# Substitutions in a nanobody designed against a RelE/ParE family toxin

The target was a type II toxin-antitoxin system RelE/ParE family toxin from Campylobacterales.

Target sequence: MYRLEIADYAKSIIAKQNPKNQRLLQSKLDDLEQGNFSGDKALKGRHKGKFRKRAGDFRIIYLKSEEVLLVCVIHIGHRKDIYKD

Starting nanobody, numbered sequentially along the chain: QVQLQESGGGSVQAGGSLRLSCVASGSISSIDIMDWYRQAPGKQRELVAGILFNDSTYYGDFVKGRFTISRDNAKNTVYLQMDSLKPEDTAVYYCAAIDGSGGESGRVYWGHGTQVTVSS

Backbone model:
Amino acid sequence: MYRLEIADYAKSIIAKQNPKNQRLLQSKLDDLEQGNFSGDKALKGRHKGKFRKRAGDFRIIYLKSEEVLLVCVIHIGHRKDIYKD
Amino acid sequence: QVQLQESGGGSVQAGGSLRLSCVASGSISSIDIMDWYRQAPGKQRELVAGILFNDSTYYGDFVKGRFTISRDNAKNTVYLQMDSLKPEDTAVYYCAAIDGSGGESGRVYWGHGTQVTVSS
């Protein structure tokens, strides 16, 4: 069981979504809290060391630390926009 | 290689305030998160507050609006403003830096800790 922390900007993205997308995002966040990282992709470039979890048309960008049992969601965005500077 | 030094601890009466500081030095450009943790005698270490590189913040449930984390990037310093202190807040407070740039798991660097004592 990981402690899940979500950056304020990512929380605001979730809050703006319709109920269907909120439930989908929450389901994927629950996976992270349970330590389910299966199928997630390691990122490159400015997000090196971070990971991406799919949630429909959204991507959840996170980092994790096993030492402190932390998953921190740093971004959530639409798949076509998630890697913009 | 990251070094962290806490300061600002001390003794105060219940209801009082303290401001902790954590100065980071070394290879800090890849630090994604700065956290404060605390540990009281006989208890497990617990999260107090954290701040991300983009200034998003989070707090442990027990904080209930009494503490505020902030950062001065020009000084590589993170602060913890602690208000409305209670005897239950008595603990050693540790600064932690999480480097999220490497491998499968972010590396954590720890400070030496600063004692906070709150008397009734």

All structures and outcomes reported here were computed, and none was measured.

## Ser56 to Gly

The Ser56 to Gly variant was predicted to bind on par with its parent, the starting design. In CDR2, Ser56 had rested against target Ala7 and Asp8 and hydrogen-bonded to the Asp8 backbone. Glycine only grazed Asp8, and binder Phe53 lost contact with target Ile74. These losses carried no evident cost, but with no gain, the parent was retained.

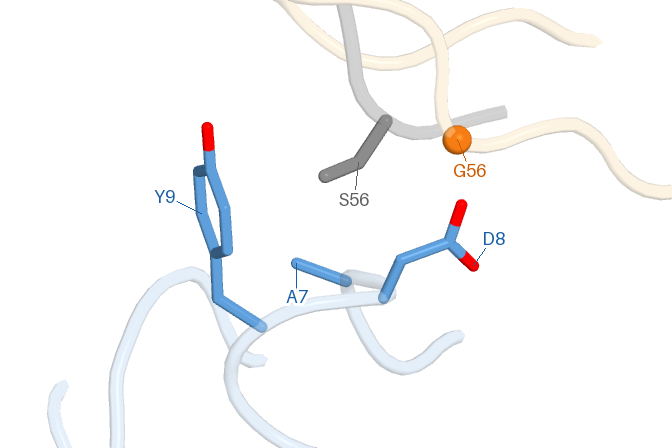
Ser56 to Gly near target Ala7, Asp8 and Tyr9, with the old side chain in gray, the new one in orange and target residues in blue. Here and below, any dashes link polar atoms that lie close in one sampled model; the text goes by what most predictions agree on, which may be fewer bonds.

## Thr57 to Tyr

In the Thr57 to Tyr variant, predicted recognition of the target was essentially unchanged. Neither residue at this CDR2 position made a stable contact with the toxin, so the added ring apparently had nothing to engage. The substitution was not kept.

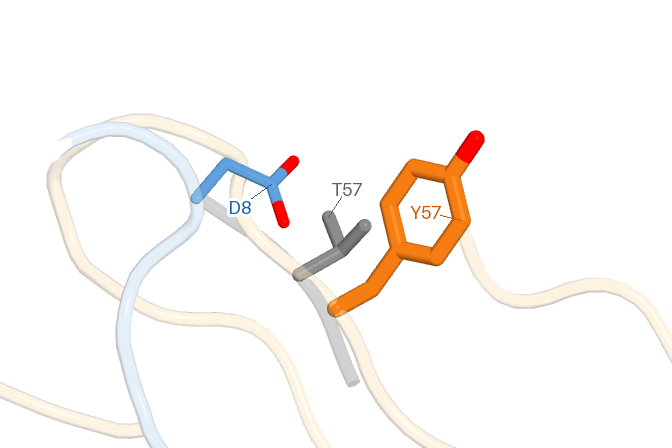
Thr57 to Tyr, shown with target Asp8.

## Glu104 to Gly

With Glu104 to Gly in place, the binder outperformed the parent in the predictions. In CDR3, Glu104 had hydrogen-bonded to target Lys64 through its own backbone, whereas Gly104 formed a backbone-to-backbone bond with target Glu66. Binder Ser105 shifted its hydrogen bond from the backbone of Glu66 to the side chain. Binder Gly106 lost its bond to Lys64, and binder Leu52 left target Ala7.

Glycine may have let the loop settle differently, and removing a negative charge near the target's acidic Glu66 and Glu67 may also have helped. This variant became the parent.

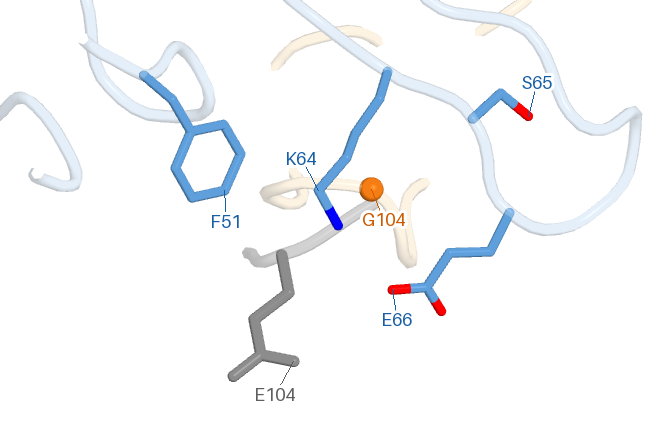
Glu104 to Gly, shown with target Phe51, Lys64, Ser65 and Glu66.

## Ile98 to Leu and Gly100 to Phe

The variant combining Ile98 to Leu and Gly100 to Phe was expected to bind more strongly than the parent. Gly100, in CDR3, had only skimmed the target segment from Lys48 to Lys50, but Phe100 lay against target Leu63, Lys64 and Ser65. Leu98 touched target Ser65, Val68 and Leu70 lightly, where isoleucine had packed against Ser65.

Binder Ser105 gained packing with Ser65 and Glu66. The gains apparently outweighed the loss of the Gly104 bond to Glu66, the Phe53 contact with Ile74 and a salt bridge between binder Asp32 and target Lys50. An aromatic ring is well suited to covering leucine and the aliphatic stem of lysine, although this variant could not separate the two substitutions. Both were carried forward.

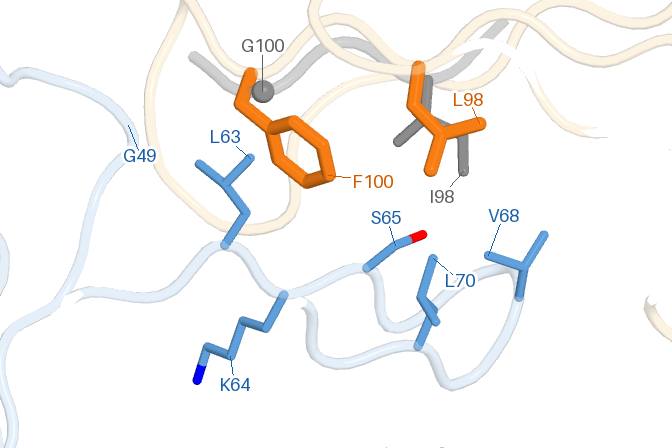
Ile98 to Leu and Gly100 to Phe, shown with target Leu63, Lys64, Ser65, Val68 and Leu70.

## Ser101 to Glu

In the Ser101 to Glu variant, modelled recognition of the target was poorer. Both residues merely brushed target Lys48, and the new carboxylate formed no salt bridge with it. The contacts did not explain the decline, and this CDR3 position remained serine.

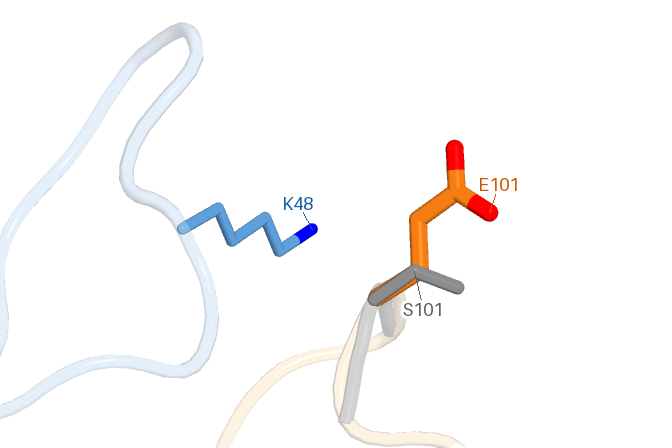
Ser101 to Glu, shown with target Lys48.

## Phe100 to Lys

With Phe100 to Lys in place, the binder fell far below the parent in predicted binding. Lysine gave up the ring's contacts with target Leu63, Lys64 and Ser65 and made only glancing contact with Lys48 and Gly49. Binder Asp32 gained packing against Leu63, but Ser105 lost its packing with Ser65 and Glu66, as did Val108 with target Val68.

A flexible, positive side chain was probably a poor match for a partly nonpolar patch bordered by lysines. Phe100 was retained, and the result suggested that it helped position the rest of CDR3.

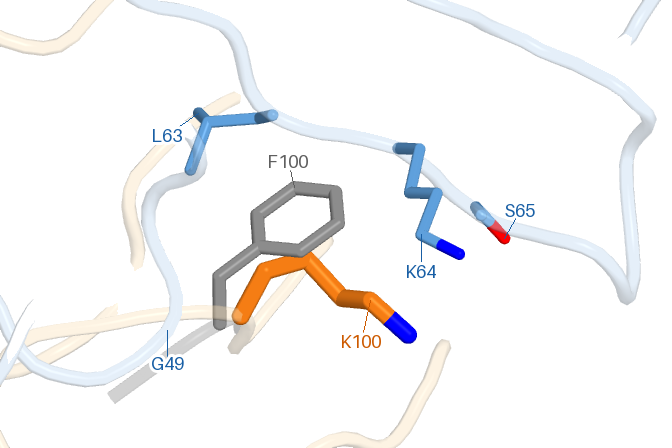
Phe100 to Lys, shown with target Gly49, Leu63, Lys64 and Ser65.

## Val108 to His

The Val108 to His variant was predicted to bind far more weakly than the parent and was discarded. Val108, late in CDR3, had sat against target Glu67 and Val68. The variant could not be placed on the target reliably, so the contacts of histidine were unknown. A larger, polar ring may have been hard to accommodate where two valines had met.

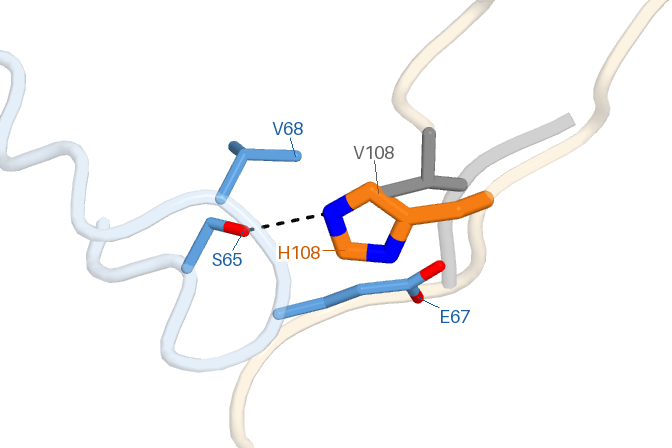
Val108 to His, shown with target Ser65, Glu67 and Val68.

## Ser101 to Ile

In the Ser101 to Ile variant, computed recognition of the target was much poorer. Isoleucine grazed target Lys50 as well as Lys48 but gained no firm contact, while binder Ser105 lost its packing against Ser65 and Glu66. Since both an acidic and a hydrophobic replacement had fared worse, the loop may have needed a small residue here to hold its shape. Serine was kept.

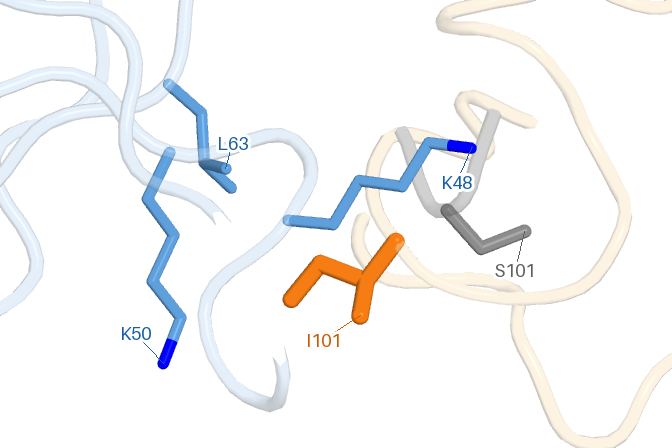
Ser101 to Ile, shown with target Lys48, Lys50 and Leu63.

## Tyr58 to Arg

With Tyr58 to Arg in place, the modelled binder underperformed the parent by a wide margin. In CDR2, Tyr58 had lain against target Glu5. Arginine formed a salt bridge with Glu5, but it also pressed against target Arg3, bringing like charges together. Binder Ile33 lost contact with target Leu63 and Cys72, and Leu52 with Cys72.

The salt bridge apparently could not offset the repulsion and the lost nonpolar packing. The parent was retained.

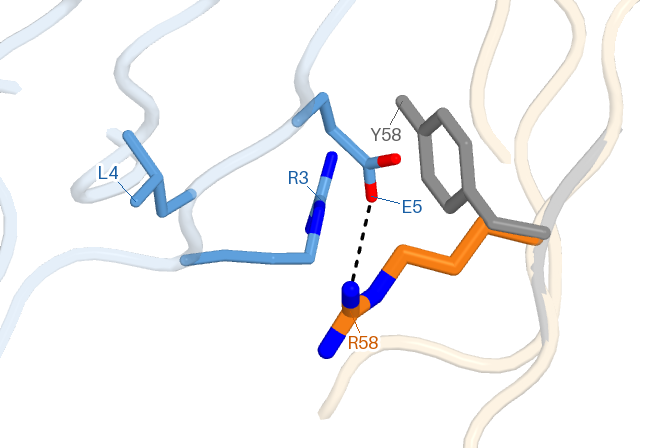
Tyr58 to Arg near target Arg3, Leu4 and Glu5, with the old binder overlaid on the new pose.

## Asp32 to Ser and Leu52 to Val

The variant carrying Asp32 to Ser and Leu52 to Val was expected to bind much more weakly than the parent. Position 32, in CDR1, touched target Leu63 only lightly with either residue. In CDR2, Leu52 had packed against target Cys72 and Ile74, whereas the shorter valine scarcely reached Cys72. Lost hydrophobic contact was the more visible explanation, but neither substitution was tested alone, and neither was kept.

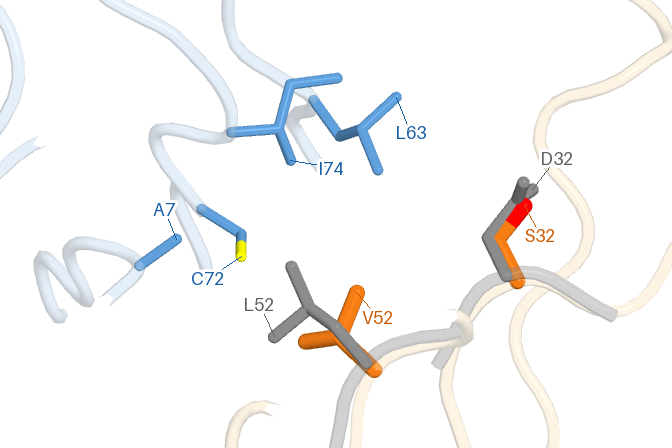
Asp32 to Ser and Leu52 to Val, shown with target Ala7, Leu63, Cys72 and Ile74.

## Ser101 to Gln and Ser105 to Lys

In the variant with Ser101 to Gln and Ser105 to Lys, predicted recognition deteriorated sharply. Gln101, like serine, only brushed target Lys48. Lys105 lost the close fit of serine against target Ser65 and Glu66 and merely grazed Lys64. Lysine may have been too long for that site, although the change at position 101 could also have contributed. Both serines were retained.

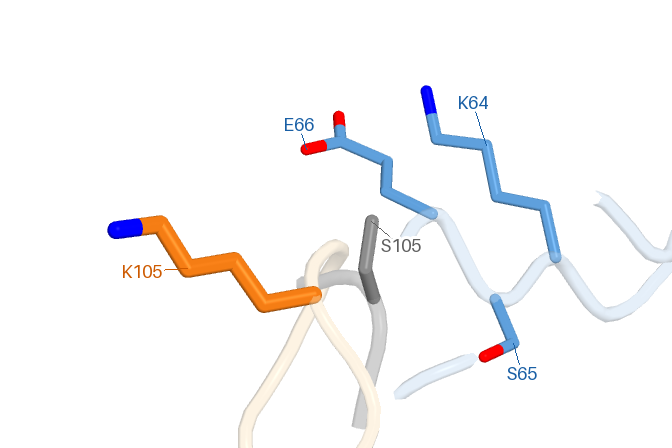
Ser105 to Lys, shown with target Lys64, Ser65 and Glu66.

## Gly102 to Val

With Gly102 to Val in place, the binder underperformed the parent in the predictions. Contact between this CDR3 position and target Lys48 stayed marginal. Binder Ser105 gained a hydrogen bond to the Glu66 backbone, but Ser56 lost its hold on Ala7 and the Asp8 backbone. A branched residue may have constrained the loop and shifted the binder, so glycine remained.

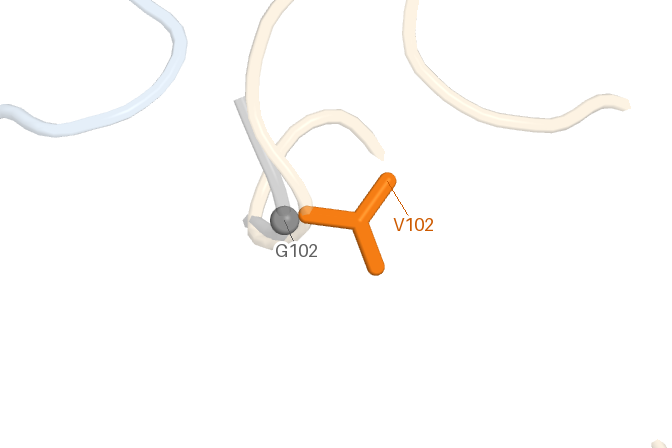
Gly102 to Val, with no target residue near enough to be drawn.

## Tyr58 to Trp

The Tyr58 to Trp variant was predicted to bind more strongly than the parent. Tryptophan preserved the packing against target Glu5 and extended it to Cys72, although binder Ile33 lost contact with Leu63. The larger ring probably covered more of the target's strand surface without placing a charge beside Arg3, as arginine had. This variant became the parent.

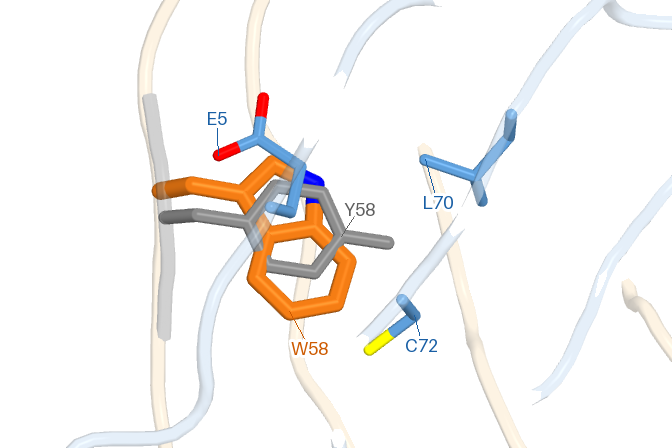
Tyr58 to Trp, shown with target Glu5, Leu70 and Cys72.

## Ser56 to Gly in the Trp58 parent

In this Ser56 to Gly variant, modelled recognition of the target was poorer. Glycine again lost the packing against target Ala7 and the hydrogen bond to the Asp8 backbone. Binder Asp55 took over both, but this brought its negative charge close to that of Asp8.

That repulsion may explain why a substitution tolerated in the starting design was unfavorable in this background. Ser56 was kept.

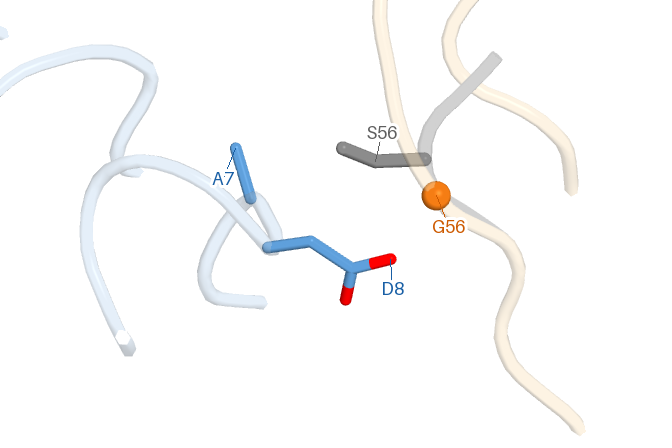
Ser56 to Gly, shown with target Ala7 and Asp8.

## Asp32 to Glu and Gly103 to Arg

With Asp32 to Glu and Gly103 to Arg in place, the binder fell short of the parent in computed binding. Glu32 packed against target Leu63 as aspartate had. Gly103, in CDR3, had skimmed target Lys48 and Gly49, whereas arginine found no stable partner. Binder Ser105 gained a hydrogen bond to the Glu66 backbone.

A positive charge near Lys48 or reduced loop flexibility could have been responsible, but the effects of the two substitutions were not separable. Neither was carried forward.

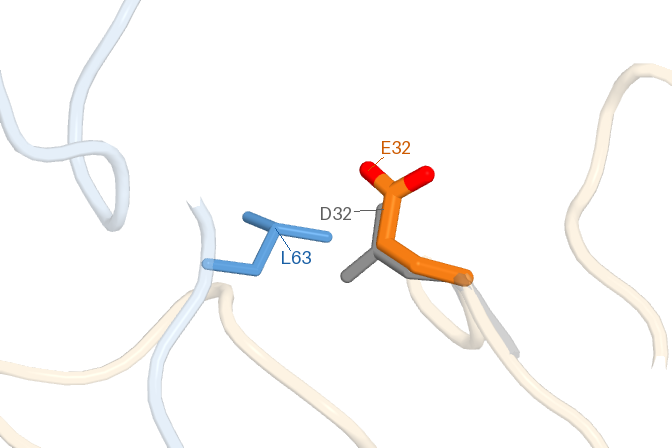
Asp32 to Glu, shown with target Leu63.

## Ser56 to His and Ser101 to Tyr

The variant combining Ser56 to His and Ser101 to Tyr was expected to bind more weakly than the parent. His56 traded the bond to the Asp8 backbone for hydrogen bonds to target Glu5, Asp8 and the Ile6 backbone, and it packed against Ile6 and Ala7. Tyr101 only brushed target Lys48.

The richer contacts did not account for the decline. Given the earlier results at position 101, tyrosine may have masked a benefit from histidine, but this was not tested. The parent was retained.

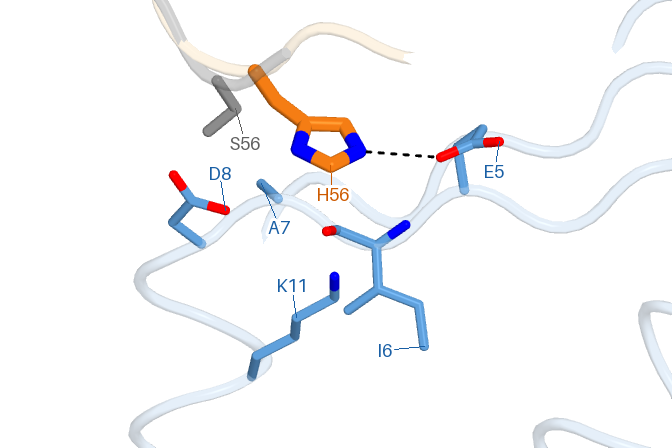
Ser56 to His, shown with target Glu5, Ile6, Ala7 and Asp8.

## Asn54 to Phe and Ser101 to Lys

In the variant with Asn54 to Phe and Ser101 to Lys, predicted recognition was poorer. In CDR2, Asn54 had lightly touched target Ala7, while phenylalanine made no lasting contact. Lys101 stayed at the fringe of target Lys48. Target Arg3 gained a salt bridge with binder Asp35 and a hydrogen bond with Tyr37, but lost its bond to the backbone of binder Tyr59.

Neither new side chain engaged the target, and the cost could not be assigned to one of them. Neither was kept.

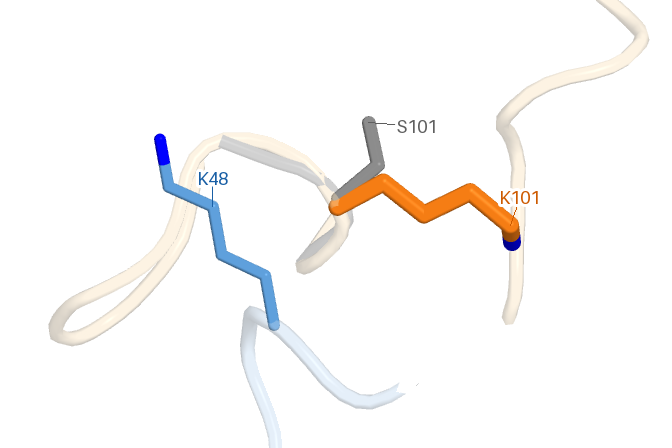
Ser101 to Lys, shown with target Lys48.

## Final design

The best design carried Tyr58 to Trp, Ile98 to Leu, Gly100 to Phe and Glu104 to Gly. It was predicted to bind far better than the starting nanobody, and its interface was modelled with confidence.

Final sequence: QVQLQESGGGSVQAGGSLRLSCVASGSISSIDIMDWYRQAPGKQRELVAGILFNDSTWYGDFVKGRFTISRDNAKNTVYLQMDSLKPEDTAVYYCAALDFSGGGSGRVYWGHGTQVTVSS

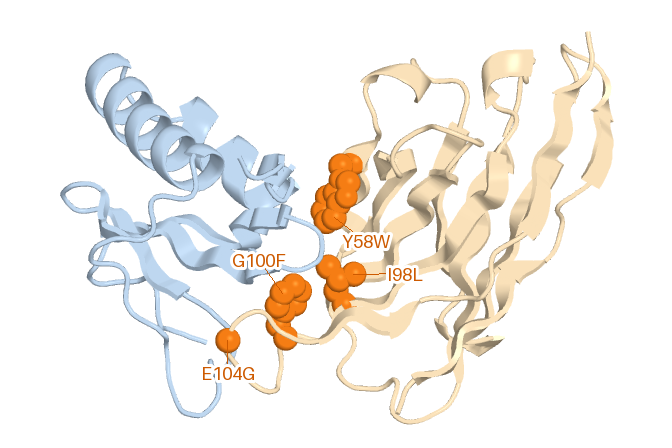
The final complex, with the target in pale blue, the binder in pale orange and side chains that differ from the start as orange spheres.

## What the predictions favored

The predictions favored aromatic and aliphatic side chains across the target's strands. Binder Trp58 covered target Glu5 and Cys72, and Phe100 covered Leu63, Lys64 and Ser65. Binder Ile33, Leu52 and Phe53 completed the packing around Cys72 and Ile74. At the edge of this surface, binder Ser56 supplied a small hydrogen-bonding group for the Asp8 backbone.

At the target loop from Glu66 to Val68, the favored arrangement was a compact, nonpolar Val108, supported by framework Tyr37 and Trp110, with a small Ser105 alongside and glycine at 104.

The predictions disfavored positive residues at binder positions 58 and 100, even where a salt bridge formed, and histidine at 108. Shortening Leu52 and enlarging Ser105 also appeared risky, although each was tested only in a pair. Binder positions 101 to 103 hardly touched the target, yet every variant that enlarged one of them was predicted to bind less well, which argued for keeping them small.